# An antibody Fv against a Flavobacteriaceae OmpA-like domain

The surface this antibody covers is mostly the side of a long helix, together with a neighbouring loop near the start of the target's sequence. The target is an OmpA-like domain-containing protein from Flavobacteriaceae, possibly just one domain of it, and the binder is an Fv of paired heavy-chain and light-chain variable domains. Every structure and binding outcome here comes from computation, with no experimental measurement behind it.

Target sequence: MYFDFDRYNIRKDAAVELAKILVAMEEYPEIVINIESHTDQRGSEEYNEILSAKRAASTRSWLIENGIAVERLTAKGYGESQPLINCNEGDCSDDDHQLNRRSVFLVQE

Starting design: VH: EVQLVESGPSLVKPSQTLSLTCSVTGDSFSPSDWNWIRKFPGNKLEFMGYIFDKDLAFYKPSLKSRISITRDTSKNQYFLQLNSVTAEDTATYYCARDVFFLEVGGEAMAYWGQGTSVTVSS VL: DIQMTQTTSSLSASLGDGITISCRASQDISNYLNWYQQKPDGTVKLLIYYASNLQSGVPSRFSGSGSGTDYSLTISNLEQEDIATYFCQQNSSLLYTFGGGTKLEIK

Co-folded model of the target and the binder:
């Protein structure tokens, strides 16, 4: 699921994806999800570390408020350190930057 | 109910370190920003920085070289240290805690301490 | 840095009046704007979050509006307790900034 530039709020399209995660977690009550969140490669590493942590926390909070138990969710930000598309040479489109501004869901069990 | 109370010295000498404590009471469940704000004579507010979660600190760039914000979750406290103070650091210091309004994606400082007055003078 | 401007530093109004306080951002902040009230005793409380949402416990005579770079706080039916300084604050970026404040006096 994706975020706008410099934002950590849940977009309308992201809420649709989260609703699918919610249904899966309700169907399989033993599933634990690890949330990993990322930024694009613009701005400082320090700024992006916090921004990604806020993206992960925002994603986790959405699922908790929709009824998922807190112990079933972890959240961690990676800043700009794990891009899908490497943009360090400035060779990225706005769409490429968008692909990097994301949260990823990893099933732990 | 969540309550915040600032504590620390009211008078600090130039070149010393200003150290303030924010004590938090009431139950808090979610990660949020734990802010330090100051008000100068003349009623101008300045955002100084915050600590997010337990260890991710963010600082106003002009203060970054001399500010530190830390947290002790076991005591429900967080701290401001401001090094090398001058008379220009004379202000009322507030701690404030954000609430995340998930429905609209907004965040705002819903809980404030009463403020503590600090004078930097010889 | 996003600069927040409150062009009116003080206002004077009568009990029962309505007033509007303006706040302008140096760039689009997409409604990531909050309003705070600081009483003369120094206590601060949140009034409005995300441009137009009323915080719990705040009287409905307070309202917020605006978009983009231009925002307003409106107070109707002024009461004695509304004597305060009003600050806007943006959190469109992680570096929060405040407006210069507008002091309200009731005559």
């Amino acid at each position: 699921m994706y975020f706008d530039f410099d934002r950590y709020n849940i977009r309308k399209d992201a809420a649709v994806e989260l609703a699918k995660i919610l249904v899966a977690m309700e169907e399989y009550p033993e599933i634990v999800i690890n949330i990993e969140s990322h930024t694009d490669q613009r701005g400082s590493e320090e700024y992006n570390e916090i921004l990604s942590a806020k993206r992960a926390a925002s994603t986790r909070s959405w699922l908790i408020e929709n009824g998922i138990a807190v112990e079933r969710l972890t959240a961690k930000g990676y800043g700009e350190s794990q891009p899908l598309i490497n943009c360090n040479e400035g060779d990225c489109s706005d769409d490429d930057h968008q692909l990097n501004r994301r949260s990823v869901f990893l099933v732990q069990e | 109910e969540v309550q915040l109370v600032e504590s620390g010295p009211s008078l600090v000498k130039p070149s010393q370190t200003l150290s303030l404590t924010c004590s938090v009471t009431g139950d808090s469940f979610s990660p949020s920003d734990w802010n330090w704000i100051r008000k100068f004579p003349g009623n101008k507010l300045e955002f100084m920085g915050y600590i997010f979660d337990k260890d991710l600190a963010f600082y106003k760039p002009s203060l970054k070289s001399r500010i530190s914000i830390t947290r002790d979750t076991s005591k429900n406290q967080y701290f401001l240290q401001l090094n090398s103070v001058t008379a220009e650091d004379t202000a009322t210091y507030y701690c404030a805690r954000d609430v995340f309004f998930l429905e609209v994606g907004g965040e705002a400082m819903a809980y404030w301490g009463q403020g503590t007055s600090v004078t930097v003078s010889s | 840095d996003i600069q927040m401007t409150q062009t009116t530093s003080s206002l004077s109004a009568s009990l029962g009046d309505g007033i509007t306080i303006s706040c302008r951002a140096s760039q689009d902040i997409s409604n990531y704007l909050n309003w705070y009230q600081q009483k003369p005793d120094g206590t601060v409380k949140l009034l409005i979050y995300y441009a137009s949402n009323l915080q719990s416990g705040v009287p409905s005579r307070f309202s917020g509006s605006g978009s983009g770079t231009d925002y307003s706080l409106t107070i109707s039916n002024l009461e004695q307790e509304d004597i305060a300084t009003y600050f806007c604050q943006q959190n469109s970026s992680l570096l929060y900034t405040f407006g210069g404040g507008t002091k309200l006096e009731i005559k």

Residues are numbered sequentially along each chain, not by an antibody convention. At the outset, target Lys54 on the helix forms salt bridges with heavy-chain Asp33 and Glu107. Heavy-chain Phe52 and Phe58 and light-chain Leu94 cover the helix around it, while light-chain CDR-L1 and CDR-L3 reach the target loop near Arg7. Each step makes one substitution in the reference, the best design up to that point.

## Step 1: heavy-chain F29H

The affinity of the F29H variant probably stays level with the reference, which is unchanged. Phe29 in CDR-H1 rests against target Ile64 and Val70, whereas the more polar histidine finds no lasting partner. That hydrophobic contact apparently contributes little.

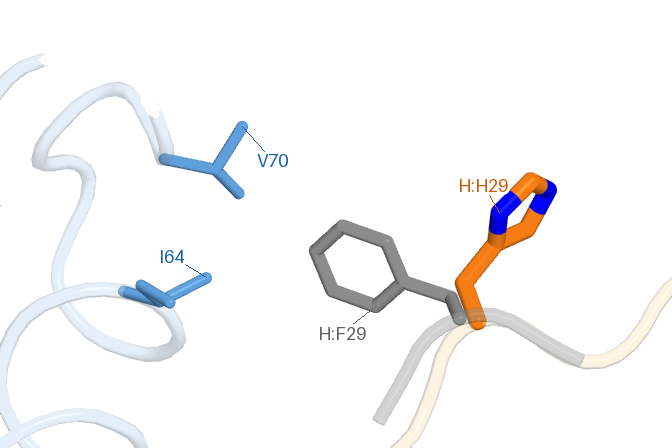
Heavy-chain F29H beside target Ile64 and Val70, with the old side chain gray, the new one orange and target residues blue. In every panel, a dashed line is a polar contact in that particular model; some don't hold up in repeat predictions, and the text doesn't count them.

## Step 2: light-chain I29F

With I29F in CDR-L1, predicted affinity rises, and the variant becomes the reference. Neither isoleucine nor phenylalanine holds a contact with the target, although heavy-chain Glu107 now leans against target Tyr8. The larger side chain may act indirectly by adjusting how the loops sit, but the contacts do not establish a cause.

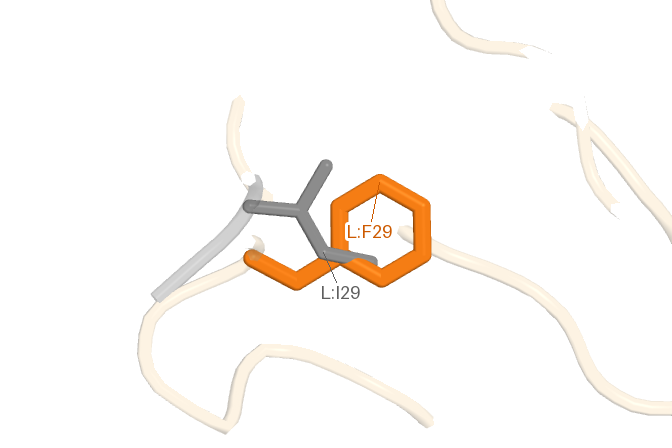
Light-chain I29F, with no target residue near enough to draw.

## Step 3: heavy-chain F52R

Here F52R sharply lowers predicted binding and is dropped. Phe52 in CDR-H2 lies against target Ala53 and Lys54. The arginine variant cannot be placed reliably on the target, so its contacts are uncertain. Plausibly, it removes a useful nonpolar face while bringing a positive charge close to the target lysine.

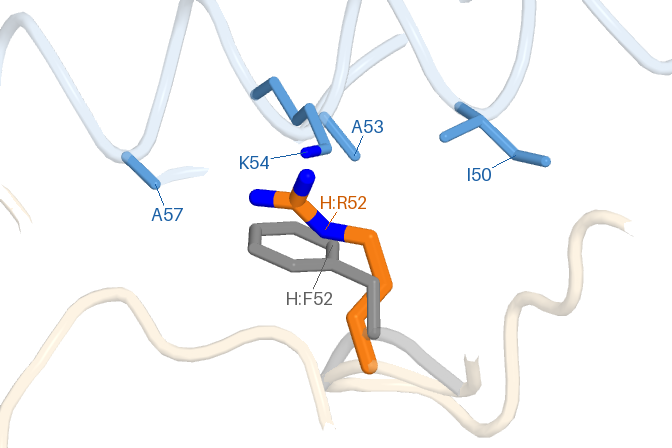
Heavy-chain F52R, laid onto the earlier design's pose, with target Ile50, Ala53, Lys54 and Ala57.

## Step 4: light-chain S93N

The binder with S93N should bind more tightly than the reference, and it takes over that role. Ser93 in CDR-L3 only grazes target Asp6, Arg7 and Tyr47. Asparagine reaches further, settling against Asp6 and hydrogen bonding to it, a natural pairing of amide and acid.

The heavy chain adjusts too. Its Phe52 picks up target Ile50, its Phe100 gains Trp62 and its Leu102 gains Asn66. Meanwhile heavy-chain Leu56 leaves target Glu49, and heavy-chain Phe100 and Glu107 no longer rest on Tyr8. The benefit may come from this reseating as well as from the new bond.

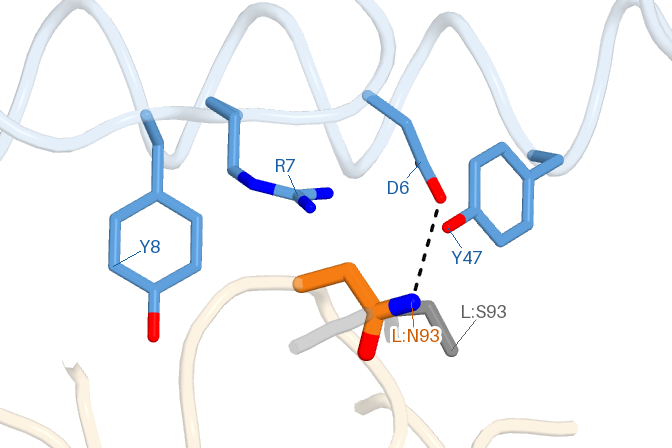
Light-chain S93N with target Asp6, Arg7, Tyr8 and Tyr47.

## Step 5: heavy-chain D53L

D53L pushes predicted binding steeply downward and is not kept. Asp53 in CDR-H2 just brushes target Ala75, and leucine does no more with target Ala53. Some contacts appear elsewhere, but heavy-chain Phe52 loses target Ile50, and heavy-chain Phe100 loses Ser61 and Trp62. The aspartate may support the loop's shape or supply a useful charge, since its faint contact cannot explain so large an effect.

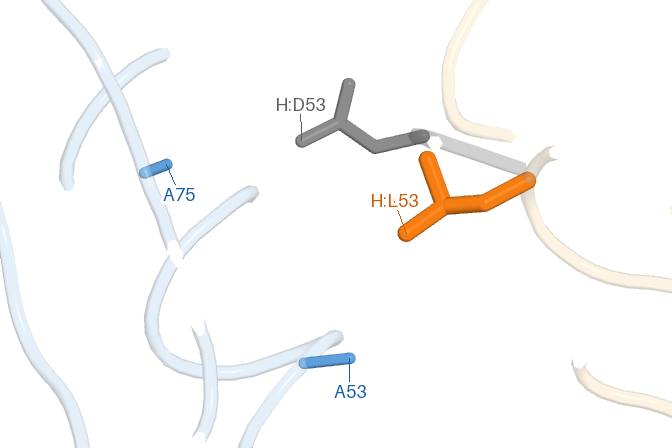
Heavy-chain D53L with target Ala53 and Ala75.

## Step 6: heavy-chain L102Y

The calculations indicate that L102Y strongly disfavors complex formation, so the reference stands. Leu102 in CDR-H3 fits against target Trp62, Glu65 and Asn66, and tyrosine retains only Glu65. Heavy-chain Phe100 also comes away from target Ser61 and Trp62. A flat ring seems to suit this part of the helix poorly, and new hydrogen bonds to target Lys54 and Tyr8 elsewhere do not compensate.

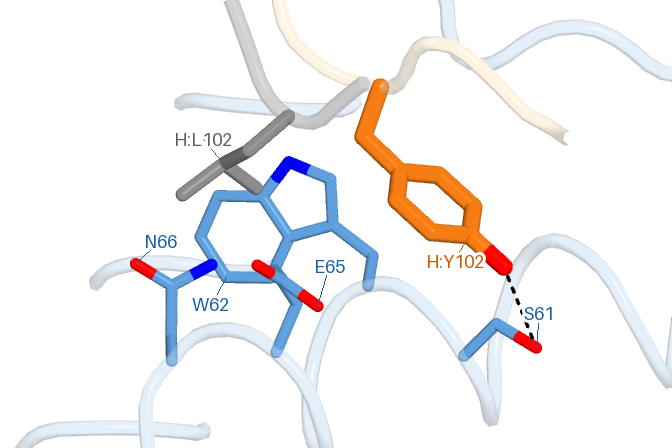
Heavy-chain L102Y with target Ser61, Trp62, Glu65 and Asn66.

## Step 7: heavy-chain L102W

The affinity of the L102W variant probably sinks below the reference, so leucine stays. Tryptophan lies along target Ser58, Ser61 and Glu65, giving up Trp62 and Asn66. Heavy-chain Phe100 again loses target Trp62, and the backbone hydrogen bond between heavy-chain Gly105 and target Ile10 breaks. The larger tryptophan costs less than tyrosine, so bulk alone is not the explanation. What both rings share is the loss of leucine's fit against the target's Trp62 and Asn66.

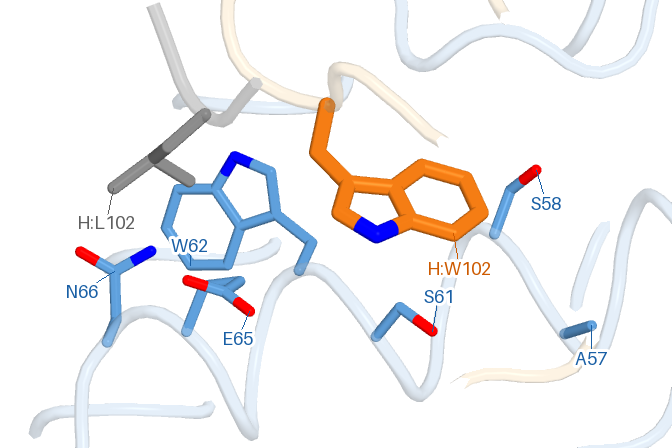
Heavy-chain L102W with target Ala57, Ser58, Ser61, Trp62, Glu65 and Asn66.

## Step 8: heavy-chain Y50L

With Y50L in CDR-H2, predicted affinity falls a long way, and the substitution is discarded. The Tyr50 ring lies against target Lys54, while the shorter leucine has no persistent contact. The Fv changes position, and CDR-H3 loses touches with target Trp62 and Asn66 along with its backbone bond to Ile10. The ring probably both cradles the lysine's aliphatic stem and helps set the binder's orientation.

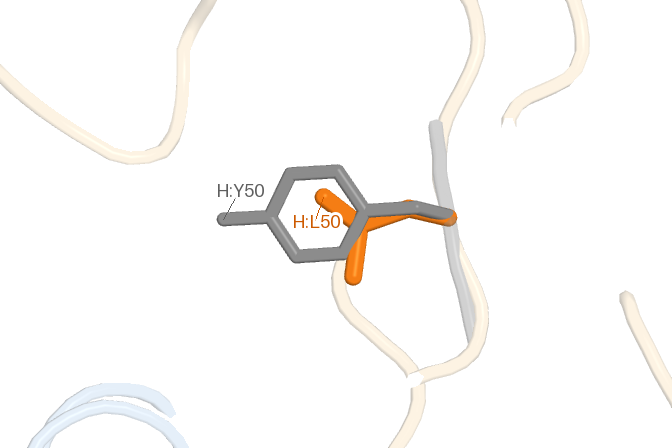
Heavy-chain Y50L, with the old binder laid onto the new pose and no target residue near enough to draw.

## Step 9: heavy-chain G105T

Here G105T keeps predicted binding steady, and glycine is retained. Gly105 in CDR-H3 forms a backbone-to-backbone hydrogen bond with target Ile10. Threonine also bonds to the Ile10 backbone and nestles against that residue. There seems to be room for a small side chain, with no net reward for the added contact.

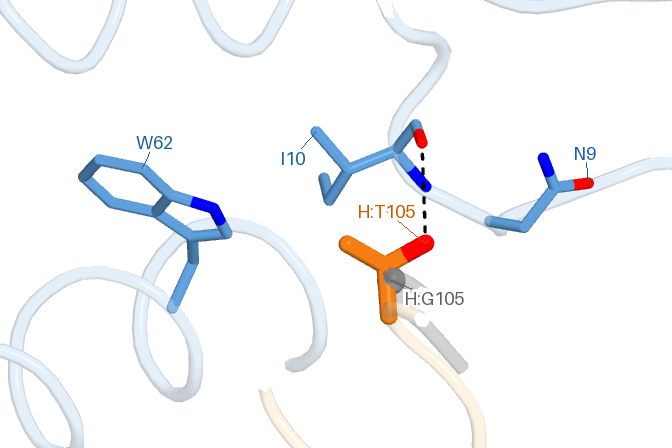
Heavy-chain G105T with target Asn9, Ile10 and Trp62.

## Step 10: light-chain N91I

The binder with N91I should bind less tightly than the reference and is set aside. Asn91 in CDR-L3 makes a backbone hydrogen bond with target Tyr8, which disappears with isoleucine. The Fv moves, with heavy-chain Phe52 leaving target Ile50 and heavy-chain Phe100 leaving Ser61 and Trp62. A branched, nonpolar side chain may disturb the way CDR-L3 meets the target loop.

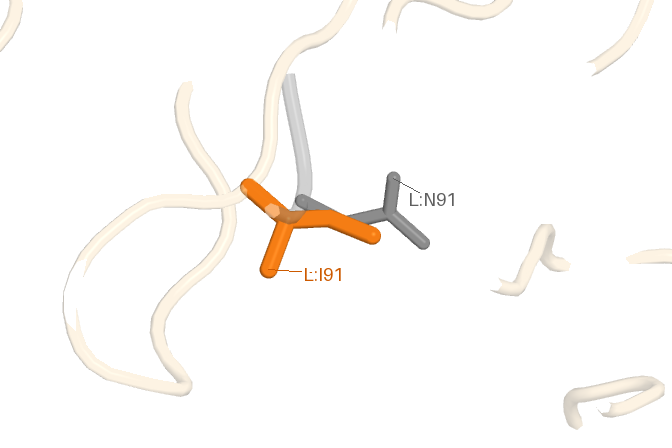
Light-chain N91I, with the old binder laid onto the new pose and no target residue near enough to draw.

## Step 11: heavy-chain A57Y

A57Y drives predicted binding far downward, leaving the reference in place. Alanine and tyrosine at this CDR-H2 position both merely skim target Ile50. Heavy-chain Gly105 loses its backbone bond to target Ile10, but the contacts do little to explain the size of the penalty.

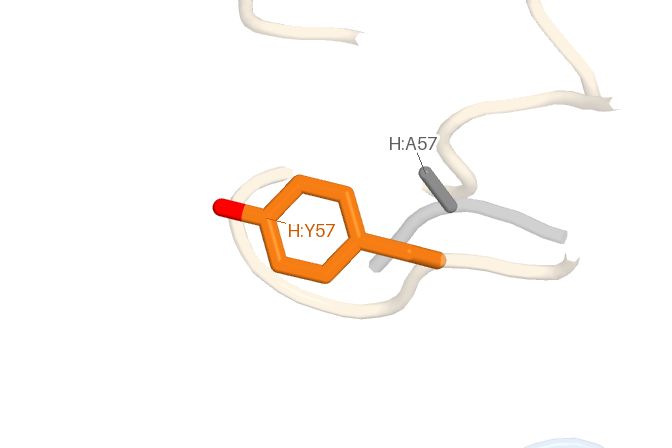
Heavy-chain A57Y, with no target residue near enough to draw.

## Step 12: light-chain S92I

By calculation, S92I weighs heavily against complex formation, and it is not carried forward. Ser92 in CDR-L3 sits against target Arg7, while the isoleucine variant makes a backbone hydrogen bond to it. The Fv is displaced, again surrendering heavy-chain contacts with target Ile50, Ser61 and Trp62. The bulkier residue probably cannot fit beside the target loop without moving the whole binder.

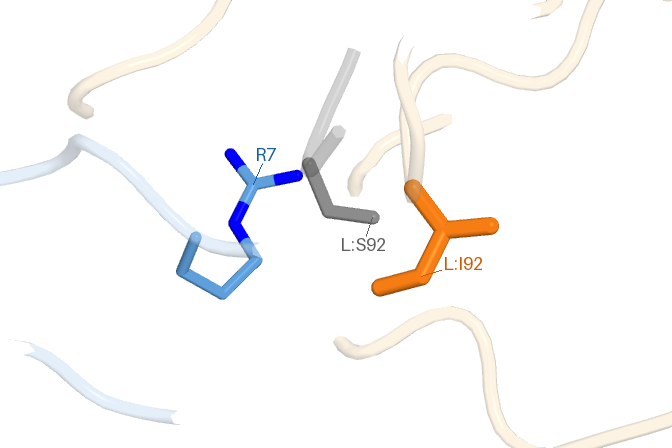
Light-chain S92I with target Arg7.

## Step 13: light-chain L94F

The affinity of the L94F variant probably drops below the reference, so it is passed over. Leu94 in CDR-L3 bridges the target's loop and helix, touching Tyr8, Tyr47, Ile50, Leu51 and Lys54. Phenylalanine keeps the helix contacts but loses Tyr8. The Fv resettles, releasing heavy-chain Phe52 from target Ile50 and heavy-chain Phe100 from Ser61 and Trp62. The ring seems the wrong shape for this largely hydrophobic niche.

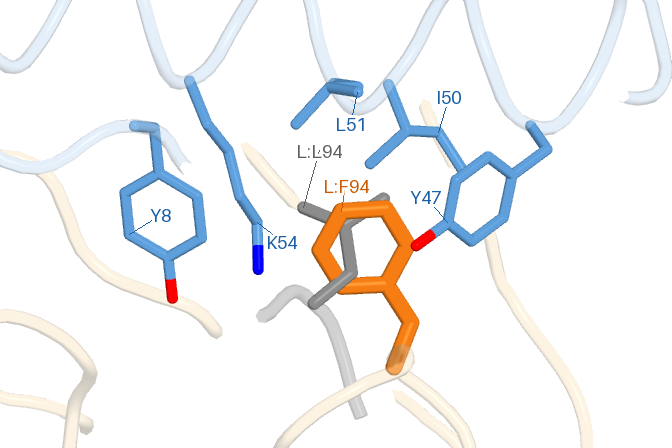
Light-chain L94F with target Tyr8, Tyr47, Ile50, Leu51 and Lys54.

## Step 14: light-chain L94M

With L94M, predicted affinity falls, and the reference remains. Methionine also holds the helix while losing target Tyr8, and the binder moves at the expense of the same heavy-chain contacts. Since neither a rigid ring nor a flexible chain matches leucine, the site appears to select for its branched shape as well as its hydrophobicity.

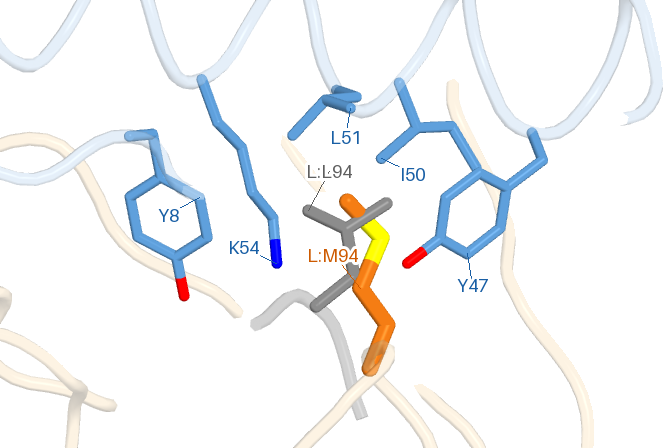
Light-chain L94M with target Tyr8, Tyr47, Ile50, Leu51 and Lys54.

## Step 15: heavy-chain E107Y

Here E107Y raises predicted binding and gives a new reference. Glu107 in CDR-H3 forms a salt bridge with target Lys54. Tyrosine gives that up, instead lying against target Tyr8, Lys54 and Ser58 and hydrogen bonding to Ser58. Light-chain Asn93 also gains a backbone hydrogen bond with target Tyr8. The salt bridge may be dispensable because heavy-chain Asp33 still pairs with the lysine, leaving the ring free to fill the space between the target's loop and helix.

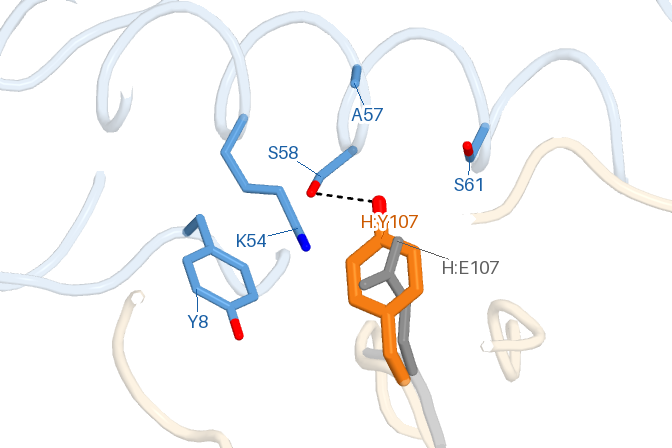
Heavy-chain E107Y with target Tyr8, Lys54, Ala57, Ser58 and Ser61.

## Step 16: light-chain N91Y

The binder with N91Y should bind more weakly than the reference, so asparagine stays. Tyrosine preserves the backbone hydrogen bond to target Tyr8, and the contacts offer no explanation for the decline. Loss of that bond therefore cannot account for both results at this position. The compact, polar asparagine may matter within the Fv itself.

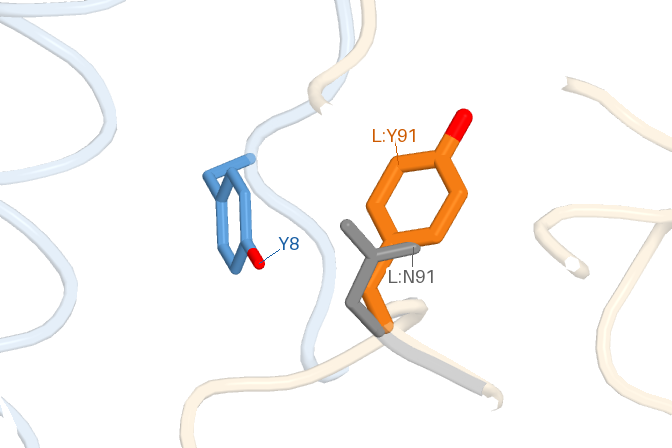
Light-chain N91Y with target Tyr8.

## The final design

The best design overall carries light-chain I29F and S93N and heavy-chain E107Y. It is predicted to bind far better than the starting Fv, and its interface is modelled with confidence.

Final sequence: VH: EVQLVESGPSLVKPSQTLSLTCSVTGDSFSPSDWNWIRKFPGNKLEFMGYIFDKDLAFYKPSLKSRISITRDTSKNQYFLQLNSVTAEDTATYYCARDVFFLEVGGYAMAYWGQGTSVTVSS VL: DIQMTQTTSSLSASLGDGITISCRASQDFSNYLNWYQQKPDGTVKLLIYYASNLQSGVPSRFSGSGSGTDYSLTISNLEQEDIATYFCQQNSNLLYTFGGGTKLEIK

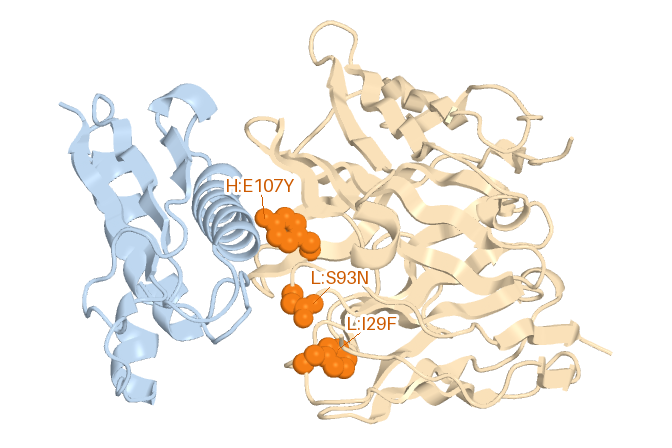
The final complex, with the target pale blue, the binder pale orange and the side chains that differ from the start as orange spheres.

## What this target wants from a binder

The predictions favor a binder that holds the target's loop and helix together. Around target Lys54, they favor an acidic partner at heavy-chain Asp33 and aromatic rings at heavy-chain positions 50, 52 and 107. Light-chain Leu94 and heavy-chain Phe58 cover the hydrophobic patch at target Tyr47 and Ile50, while heavy-chain Phe100 and Leu102 take the stretch around target Trp62. In the final model, heavy-chain Asp53 forms a salt bridge with target Arg60, and heavy-chain Lys64 forms one with target Glu46.

Along the target loop from Asp6 to Ile10, the predictions favor backbone hydrogen bonds and compact polar residues: light-chain Asn91, Ser92 and Asn93, with glycine or threonine at heavy-chain 105. Away from the contacts, they prefer phenylalanine to isoleucine at light-chain 29.

They argue against arginine at heavy-chain 52, leucine at heavy-chain 50 or 53, aromatic rings at heavy-chain 57 or 102, bulky residues at light-chain 91 or 92, and phenylalanine or methionine at light-chain 94. Many of these substitutions pull heavy-chain Phe100 off target Trp62, so a new contact is best judged by what it costs across the rest of the interface.